User: Which surface does this antibody Fv cover on its target, a plasmid stabilization system protein from Verrucomicrobiota?

Target sequence: MGGYEVFMHLTVLESVPKSGAQRQRIMNFIRSLREKPDTPGDFLDKDTSLRVRQVKIVGDYAITYWVDAPVKAVMVVDVRLADN

Starting Fv: VH: DVQLQESGPSLVKPSQTLSLTCSVTGDSINNHFWSWIRKFPGNRLEYMGYVDKDGFEYYNPSLKSRISITRDTSKNQYYLDLNSVTTEDTATYYCANVSLEYWGQGTLVTVSA VL: DIVLTQSPATLSVTPGNSVSLSCRASQSVDNILHWYQQKSHESPRLLIKYATTLESGIPSRFRGRGRGTRFRLSINSVETEDFGMYFCQQGYIPPFTFGGGTKLEIK

Computed backbone of the complex, before any changes:
């Protein structure tokens, strides 16, 4: 299940921490989706179009993504502080 | 505040490599994803790609194999290299952060024999 | 690539009148659509991000709306400083493509 491209929404590029250990963990997780696109999140949610998305907690952040298998891509659509 | 300035040649011959520098002041280059954008004659804008400190990079497929965006943290600069240029690469080149909040002034590069 | 189609290509207006510019995406970009102004010999300037959010320092006469594939930029009571090019850009999936632009010019 390798050889996927990972695309990040512009909002993700703006929202990841600028530096530090949490940035590194977030970016490492996102990078890992290239080789393991079917990595399950910690829970699921749905967008306004009812697309089911994976949500993975990485440090203090929630990362939302979904897999477009026909085009071999993972779409990372949100990074935000996890609600505690 | 963050300021960006492009520098490099204004004239490049066909088949050569176009090389541009973006100098960033007011923040560390490591704090953002950085982009190159170009504007062709006729007002068409093209997003060329971006790079960050963690080796995440993206290049527009229309430029794939010809484009490279690299960084030098010690100089707080990032760079565009575009190989094998043709007259169709004549454009004004801008550096910018990925959200395009901050833009350089732009530099016109003409590709001509 | 996601194609953004802006219309009209040119819009002539007398200062004081209001205008609306269109941007249509070839597929949904949700709300991740941004508007830029570029005056002659200047770099582009971000006006509106995420379809509706006015950037700091931009006059309130600018307003954006839309979601999905259809977006509009409105300028109420156009001022002489507003003439120039307007571009939309999607941030949904790279390459983060731009529309072809609308030229706003004095009538």
């Amino acid at each position: 299940m390798g050889g996927y491209e990972v695309f990040m929404h512009l909002t993700v590029l703006e929202s990841v921490p600028k530096s530090g250990a949490q940035r590194q963990r977030i970016m490492n997780f996102i990078r890992s989706l290239r080789e393991k696109p079917d990595t399950p999140g910690d829970f699921l949610d749905k967008d306004t179009s009812l697309r089911v998305r994976q949500v993975k907690i990485v440090g203090d952040y929630a990362i939302t993504y979904w897999v477009d298998a026909p085009v071999k891509a993972v779409m990372v659509v949100d990074v935000r502080l996890a609600d505690n | 505040d963050v300021q960006l300035q492009e520098s490099g040649p204004s004239l490049v011959k066909p088949s050569q490599t176009l090389s541009l520098t973006c100098s960033v002041t007011g923040d560390s280059i490591n704090n953002h994803f950085w982009s190159w954008i170009r504007k062709f004659p006729g007002n068409r804008l093209e997003y060329m790609g971006y790079v960050d400190k963690d080796g995440f990079e993206y290049y527009n497929p229309s430029l794939k194999s010809r484009i490279s965006i690299t960084r030098d943290t010690s100089k707080n600069q990032y760079y565009l290299d575009l190989n094998s240029v043709t007259t169709e690469d004549t454009a004004t080149y801008y550096c910018a952060n990925v959200s395009l909040e901050y833009w350089g002034q732009g530099t016109l590069v003409t590709v001509s024999a | 690539d996601i194609v953004l189609t802006q219309s009209p290509a040119t819009l002539s207006v007398t200062p004081g009148n209001s205008v609306s510019l269109s941007c249509r995406a070839s597929q949904s970009v949700d709300n991740i659509l941004h508007w830029y102004q570029q005056k002659s010999h200047e770099s582009p300037r971000l006006l509106i991000k995420y379809a509706t959010t006015l950037e700091s320092g931009i006059p309130s006469r600018f307003r954006g709306r839309g979601r999905g594939t259809r977006f509009r930029l409105s300028i109420n009571s156009v001022e002489t400083e507003d003439f120039g090019m307007y571009f939309c850009q999607q941030g949904y999936i790279p390459p983060f493509t731009f529309g072809g632009g609308t030229k706003l010019e004095i009538k």

Advisor: It covers a largely hydrophobic patch formed by strand residues Phe7 and Met8, loop residue His9, and helical Leu10, Leu13 and Met27. Charged Glu14, Lys18, Arg23 and Arg31 also meet the antibody. All structures and binding effects here are computed, not measured.

HC and LC mark the antibody's heavy and light chains, and residues without either label belong to the target. Numbering is sequential along each chain.

User: What does the first round, HC G55W + HC S99E + LC Y50V, do?

Advisor: It gives a better predicted binder, and all three swaps enter the running best. In CDR-H3, HC Ser99 hydrogen-bonds to Glu14, whereas HC Glu99 forms a salt bridge with Lys18, despite lying against the like-charged Glu14. In CDR-L2, LC Val50 only grazes Thr11, giving up the tyrosine's packing there and its hydrogen bond to Glu14. LC His34 loses Leu10, and HC position 55 makes no lasting contact either way. The salt bridge may help, but this round cannot separate the swaps.

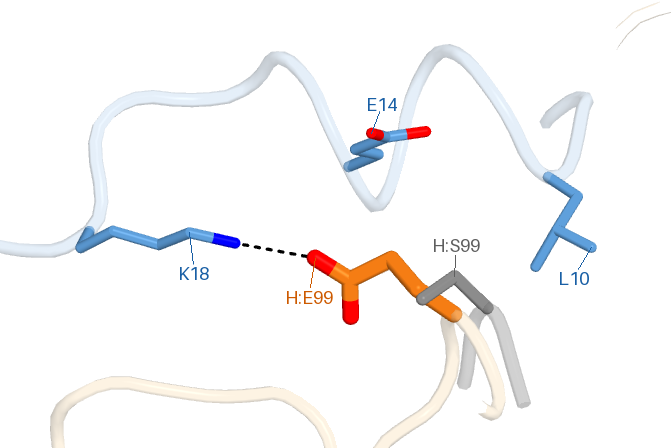
HC S99E near Leu10, Glu14 and Lys18, with the old side chain gray, the new one orange and target residues blue. Dashes in these pictures mark polar contacts in a single prediction; the text follows the consensus of the predictions, so the two can differ.

User: What about HC F56M?

Advisor: That is a far poorer predicted binder. HC Phe56, in CDR-H2, rests against Met8, Met27, Arg31 and Arg34. With methionine there is no reliable pose to inspect, but a flexible chain may fill this site less well than a flat ring in this design.

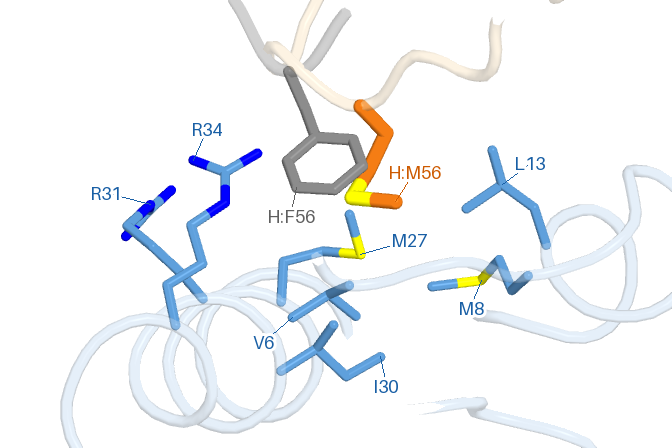
HC F56M with target Met8, Met27, Arg31 and Arg34.

User: And LC Y92L?

Advisor: The result is a much poorer predicted binder. LC Tyr92, in CDR-L3, lies against His9 and shares a backbone hydrogen bond with it. The leucine version cannot be placed with confidence, so the value of an aromatic ring beside the histidine is only an inference.

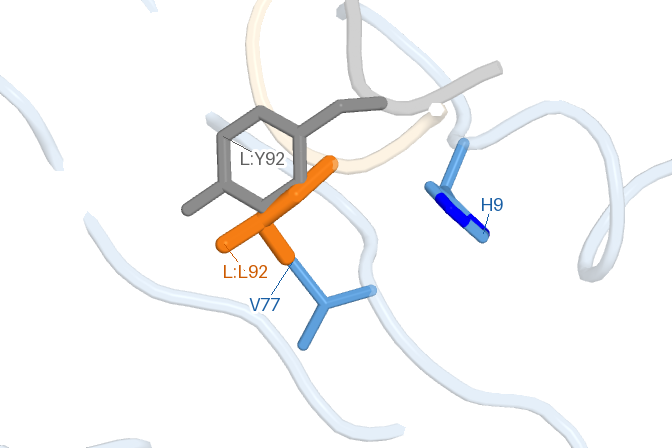
LC Y92L with target His9 and Val77.

User: How does LC I32V fare?

Advisor: It is a poorer predicted binder. LC Ile32, in CDR-L1, presses on His9, while the shorter valine just brushes His9 and Thr11. HC Phe33 gains Met8 and LC Tyr92 gains a hydrogen bond to Arg51, but HC Phe56 loses Arg31. Isoleucine's extra reach seems useful.

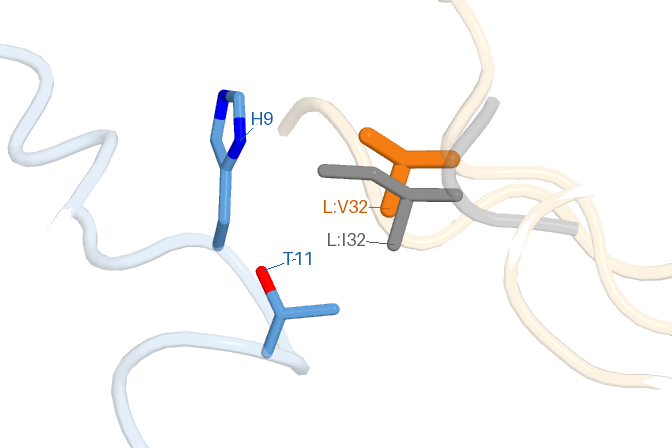
LC I32V with target His9 and Thr11.

User: What comes of HC Y50W + HC F56M + LC V50Y?

Advisor: Together they make a far poorer predicted binder. HC Tyr50, in CDR-H2, touches Leu13 beforehand, but no dependable pose shows what the replacements do. HC F56M is costly alone on this background and could account for the drop, leaving the other swaps unjudged.

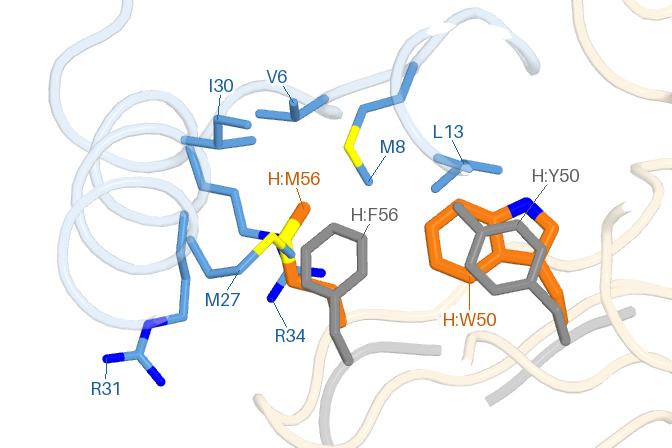
HC F56M and HC Y50W with target Met8, Leu13, Met27 and Arg31.

User: What does HC E57D do?

Advisor: This one is a better predicted binder and becomes the running best. The swap shortens an acidic CDR-H2 side chain, and neither version holds a steady contact with the target. Elsewhere, HC His32 now meets Lys18. The effect may be indirect, since contacts at the swapped position do not explain it.

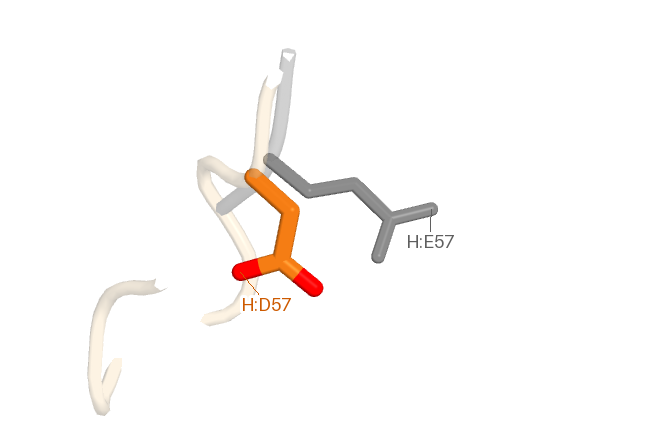
HC E57D, with no target residue close enough to draw.

User: With HC Asp57 in place, what about HC F56M?

Advisor: Again it is a far poorer predicted binder. The phenylalanine spans Val6, Met8, Met27, Ile30 and Arg31, while methionine keeps only Met27. LC Ile93 also loses Phe7. New contacts from HC Tyr58 to Phe7 and HC Val98 to Leu10 apparently cannot make up for the lost coverage.

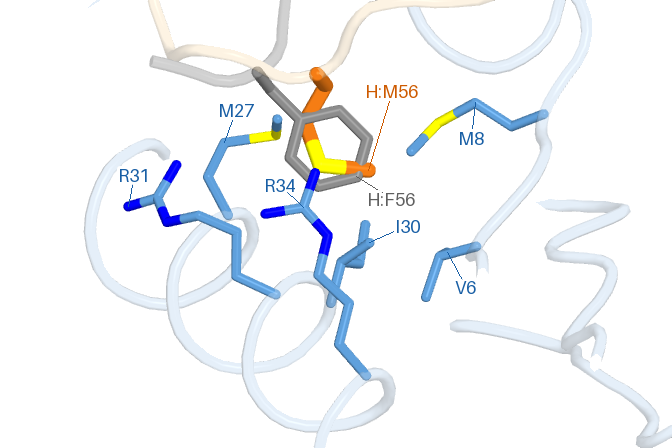
HC F56M with target Val6, Met8, Met27, Ile30 and Arg31.

User: And LC V50Y by itself?

Advisor: Restoring tyrosine yields a poorer predicted binder. It lies against Thr11 and Glu14 and hydrogen-bonds to Glu14, where valine hardly reaches Thr11. HC Lys53 gains contacts with Arg23 and the Lys18 backbone, and HC Val98 meets Leu10, while HC His32 loses Lys18. These mostly added contacts do not explain the decline.

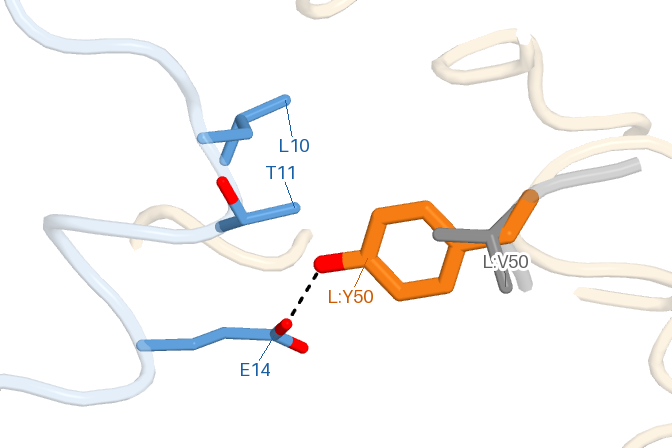
LC V50Y with target Leu10, Thr11 and Glu14.

User: How about HC K53V + HC F56Y + LC F96S?

Advisor: The combination is a far poorer predicted binder, with no trustworthy pose. Removing HC Lys53 should ease repulsion with Arg23. However, HC Tyr56 brings a hydroxyl to a largely nonpolar site, and serine strips away the CDR-L3 ring with which LC Phe96 covers His9, Leu10 and Leu13. No one swap can be blamed.

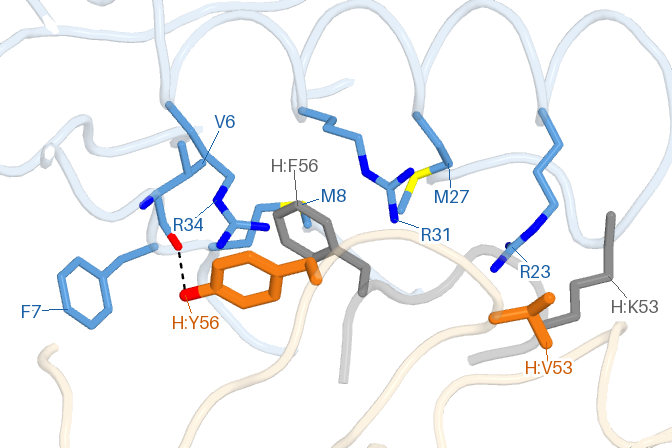
HC F56Y and HC K53V with target Met8, Arg23, Met27 and Arg31.

User: What happens with HC F33E?

Advisor: A much poorer predicted binder results. HC Phe33, in CDR-H1, sits against Leu13, Val16 and Met27. The glutamate version has no clear pose, but burying a charge among these hydrophobic residues would probably be costly.

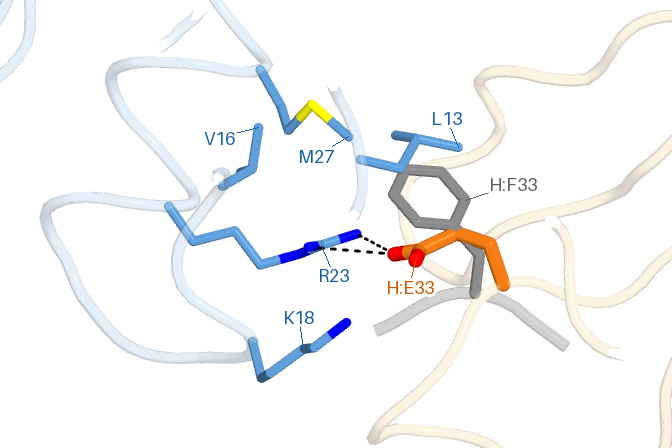
HC F33E with target Leu13, Val16, Arg23 and Met27.

User: And LC Y92T?

Advisor: It is a far poorer predicted binder. Threonine still touches His9, but the backbone hydrogen bond disappears, and LC Ile32 loses His9 too. Since leucine also fares badly here, the tyrosine ring may help hold this part of the interface in place.

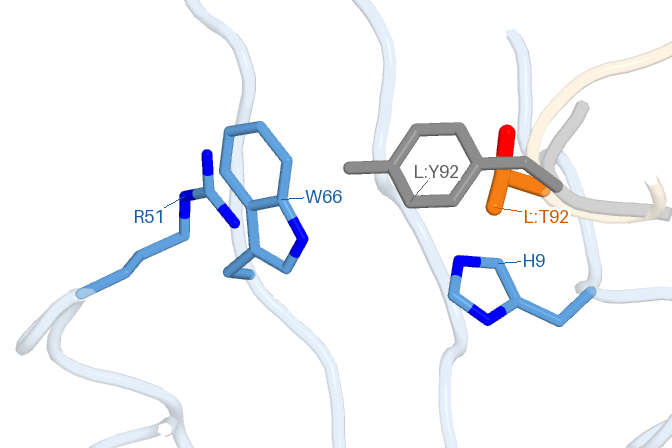
LC Y92T with target His9, Arg51 and Trp66.

User: What does HC Y50W do alone?

Advisor: It makes a better predicted binder and is carried into the running best. Both residues contact Leu13, so no new partner explains the gain. The larger indole may simply cover that hydrophobic side chain more fully.

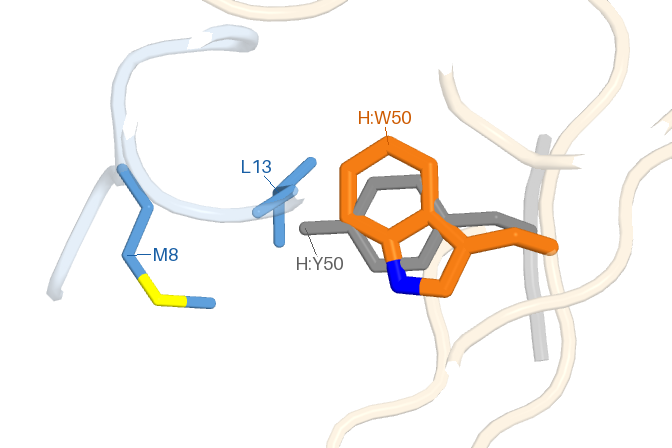
HC Y50W with target Met8 and Leu13.

User: On that background, how does LC V50Y fare?

Advisor: Once more, it is a poorer predicted binder. Tyrosine replaces valine's glancing touch on Thr11 with packing on Thr11 and Glu14, plus the hydrogen bond to Glu14. The cause of the decline is unclear, but extra contact does not guarantee a gain.

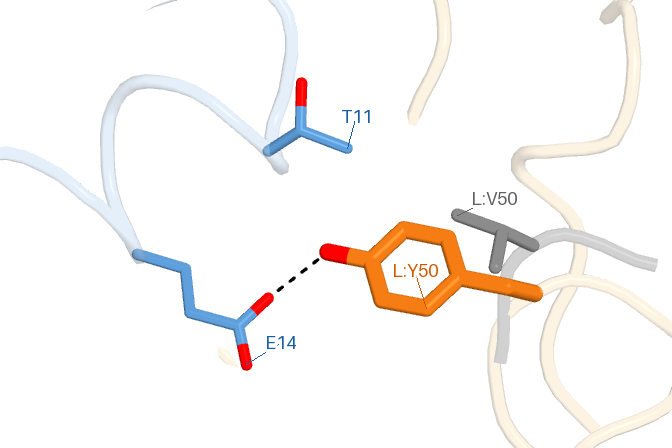
LC V50Y with target Thr11 and Glu14.

User: What about HC F33Y + LC Y92L + LC F96L?

Advisor: That set is a far poorer predicted binder, and its pose is uncertain. It adds a hydroxyl to the ring facing Leu13, Val16 and Met27, and removes the rings beside His9 and over Leu10 and Leu13. LC Y92L is damaging alone in an earlier round, so the other swaps need not be responsible.

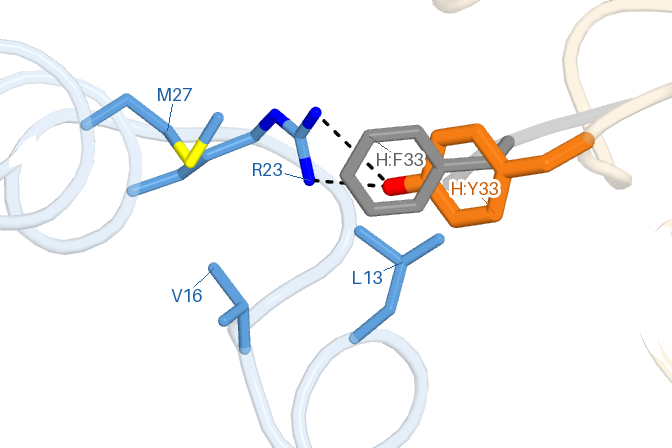
HC F33Y with target Leu13, Val16, Arg23 and Met27.

User: And HC F56M + LC D30E + LC V50Y?

Advisor: This is about as good a predicted binder as the running best, which stays. HC Met56 keeps Val6, Met8, Met27, Arg31 and Arg34, losing only Ile30. In CDR-L1, LC Glu30 approaches the like-charged Asp47, where aspartate has no lasting contact. LC Tyr50 regains its Thr11 packing and Glu14 hydrogen bond, and HC Asp54 meets Gln24. Gains and losses may offset one another.

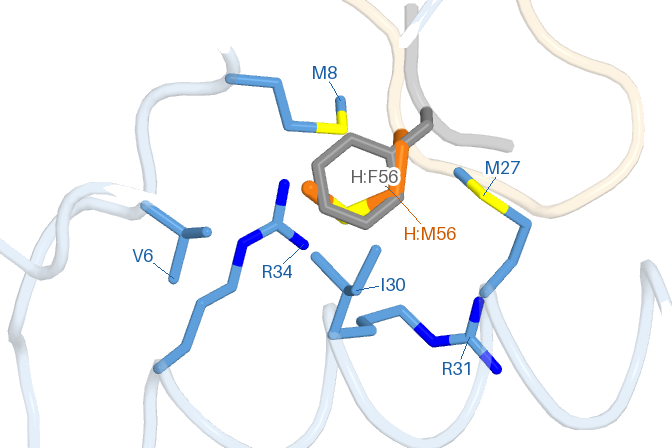
HC F56M with target Val6, Met8, Met27, Ile30, Arg31 and Arg34.

User: What does HC F56M do alone on this running best?

Advisor: It is neither a noticeably better nor a poorer predicted binder, so phenylalanine stays. Methionine gives up Val6 and Ile30 but holds Met8, Met27, Arg31 and Arg34. Its cost seems to depend on its surroundings. HC Trp50 may help, though its presence does not rescue the earlier three-swap design, which lacks HC Asp57.

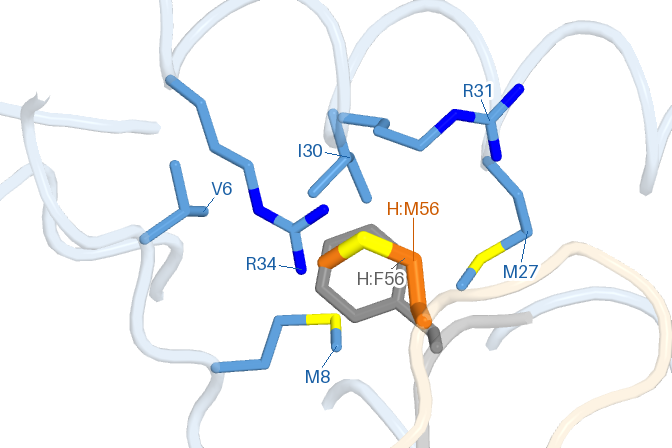
HC F56M with target Met8, Met27, Arg31 and Arg34.

User: Which design comes out best overall?

Advisor: The one carrying HC Y50W + HC G55W + HC E57D + HC S99E + LC Y50V. It is a far better predicted binder than the start, with a moderately confident interface. In that model, LC Lys49 forms a salt bridge with Glu14, and HC His32 meets Lys18, while the bridge from HC Glu99 to Lys18 is absent.

Final Fv: VH: DVQLQESGPSLVKPSQTLSLTCSVTGDSINNHFWSWIRKFPGNRLEYMGWVDKDWFDYYNPSLKSRISITRDTSKNQYYLDLNSVTTEDTATYYCANVELEYWGQGTLVTVSA VL: DIVLTQSPATLSVTPGNSVSLSCRASQSVDNILHWYQQKSHESPRLLIKVATTLESGIPSRFRGRGRGTRFRLSINSVETEDFGMYFCQQGYIPPFTFGGGTKLEIK

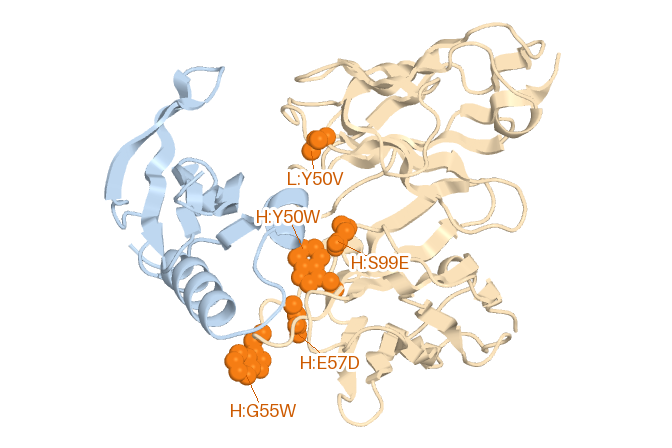
The whole final complex, with the target pale blue, the binder pale orange and side chains that differ from the start as orange spheres.

User: So what does this target want from a binder?

Advisor: The predictions favor aromatic cover for its hydrophobic patch: HC Phe33 and HC Trp50 on Leu13, and HC Phe56 across Met8, Met27 and Ile30, where methionine is tolerated only in some backgrounds. Around His9, they favor LC Tyr92 and LC Ile32. They also favor small LC Val50 over tyrosine, and HC Asp57 over glutamate, for reasons the contacts leave open.

The best model also keeps LC Phe96 on Leu10 and Leu13, LC Ile93 and LC Pro94 on Phe7, a backbone hydrogen bond from LC Gly91 to Leu10, and acidic HC Asp52 and HC Asp54 paired with Arg23, though none is tested alone. The predictions argue against an acid at HC position 33, smaller side chains beside His9, and judging a swap only by the contacts it adds.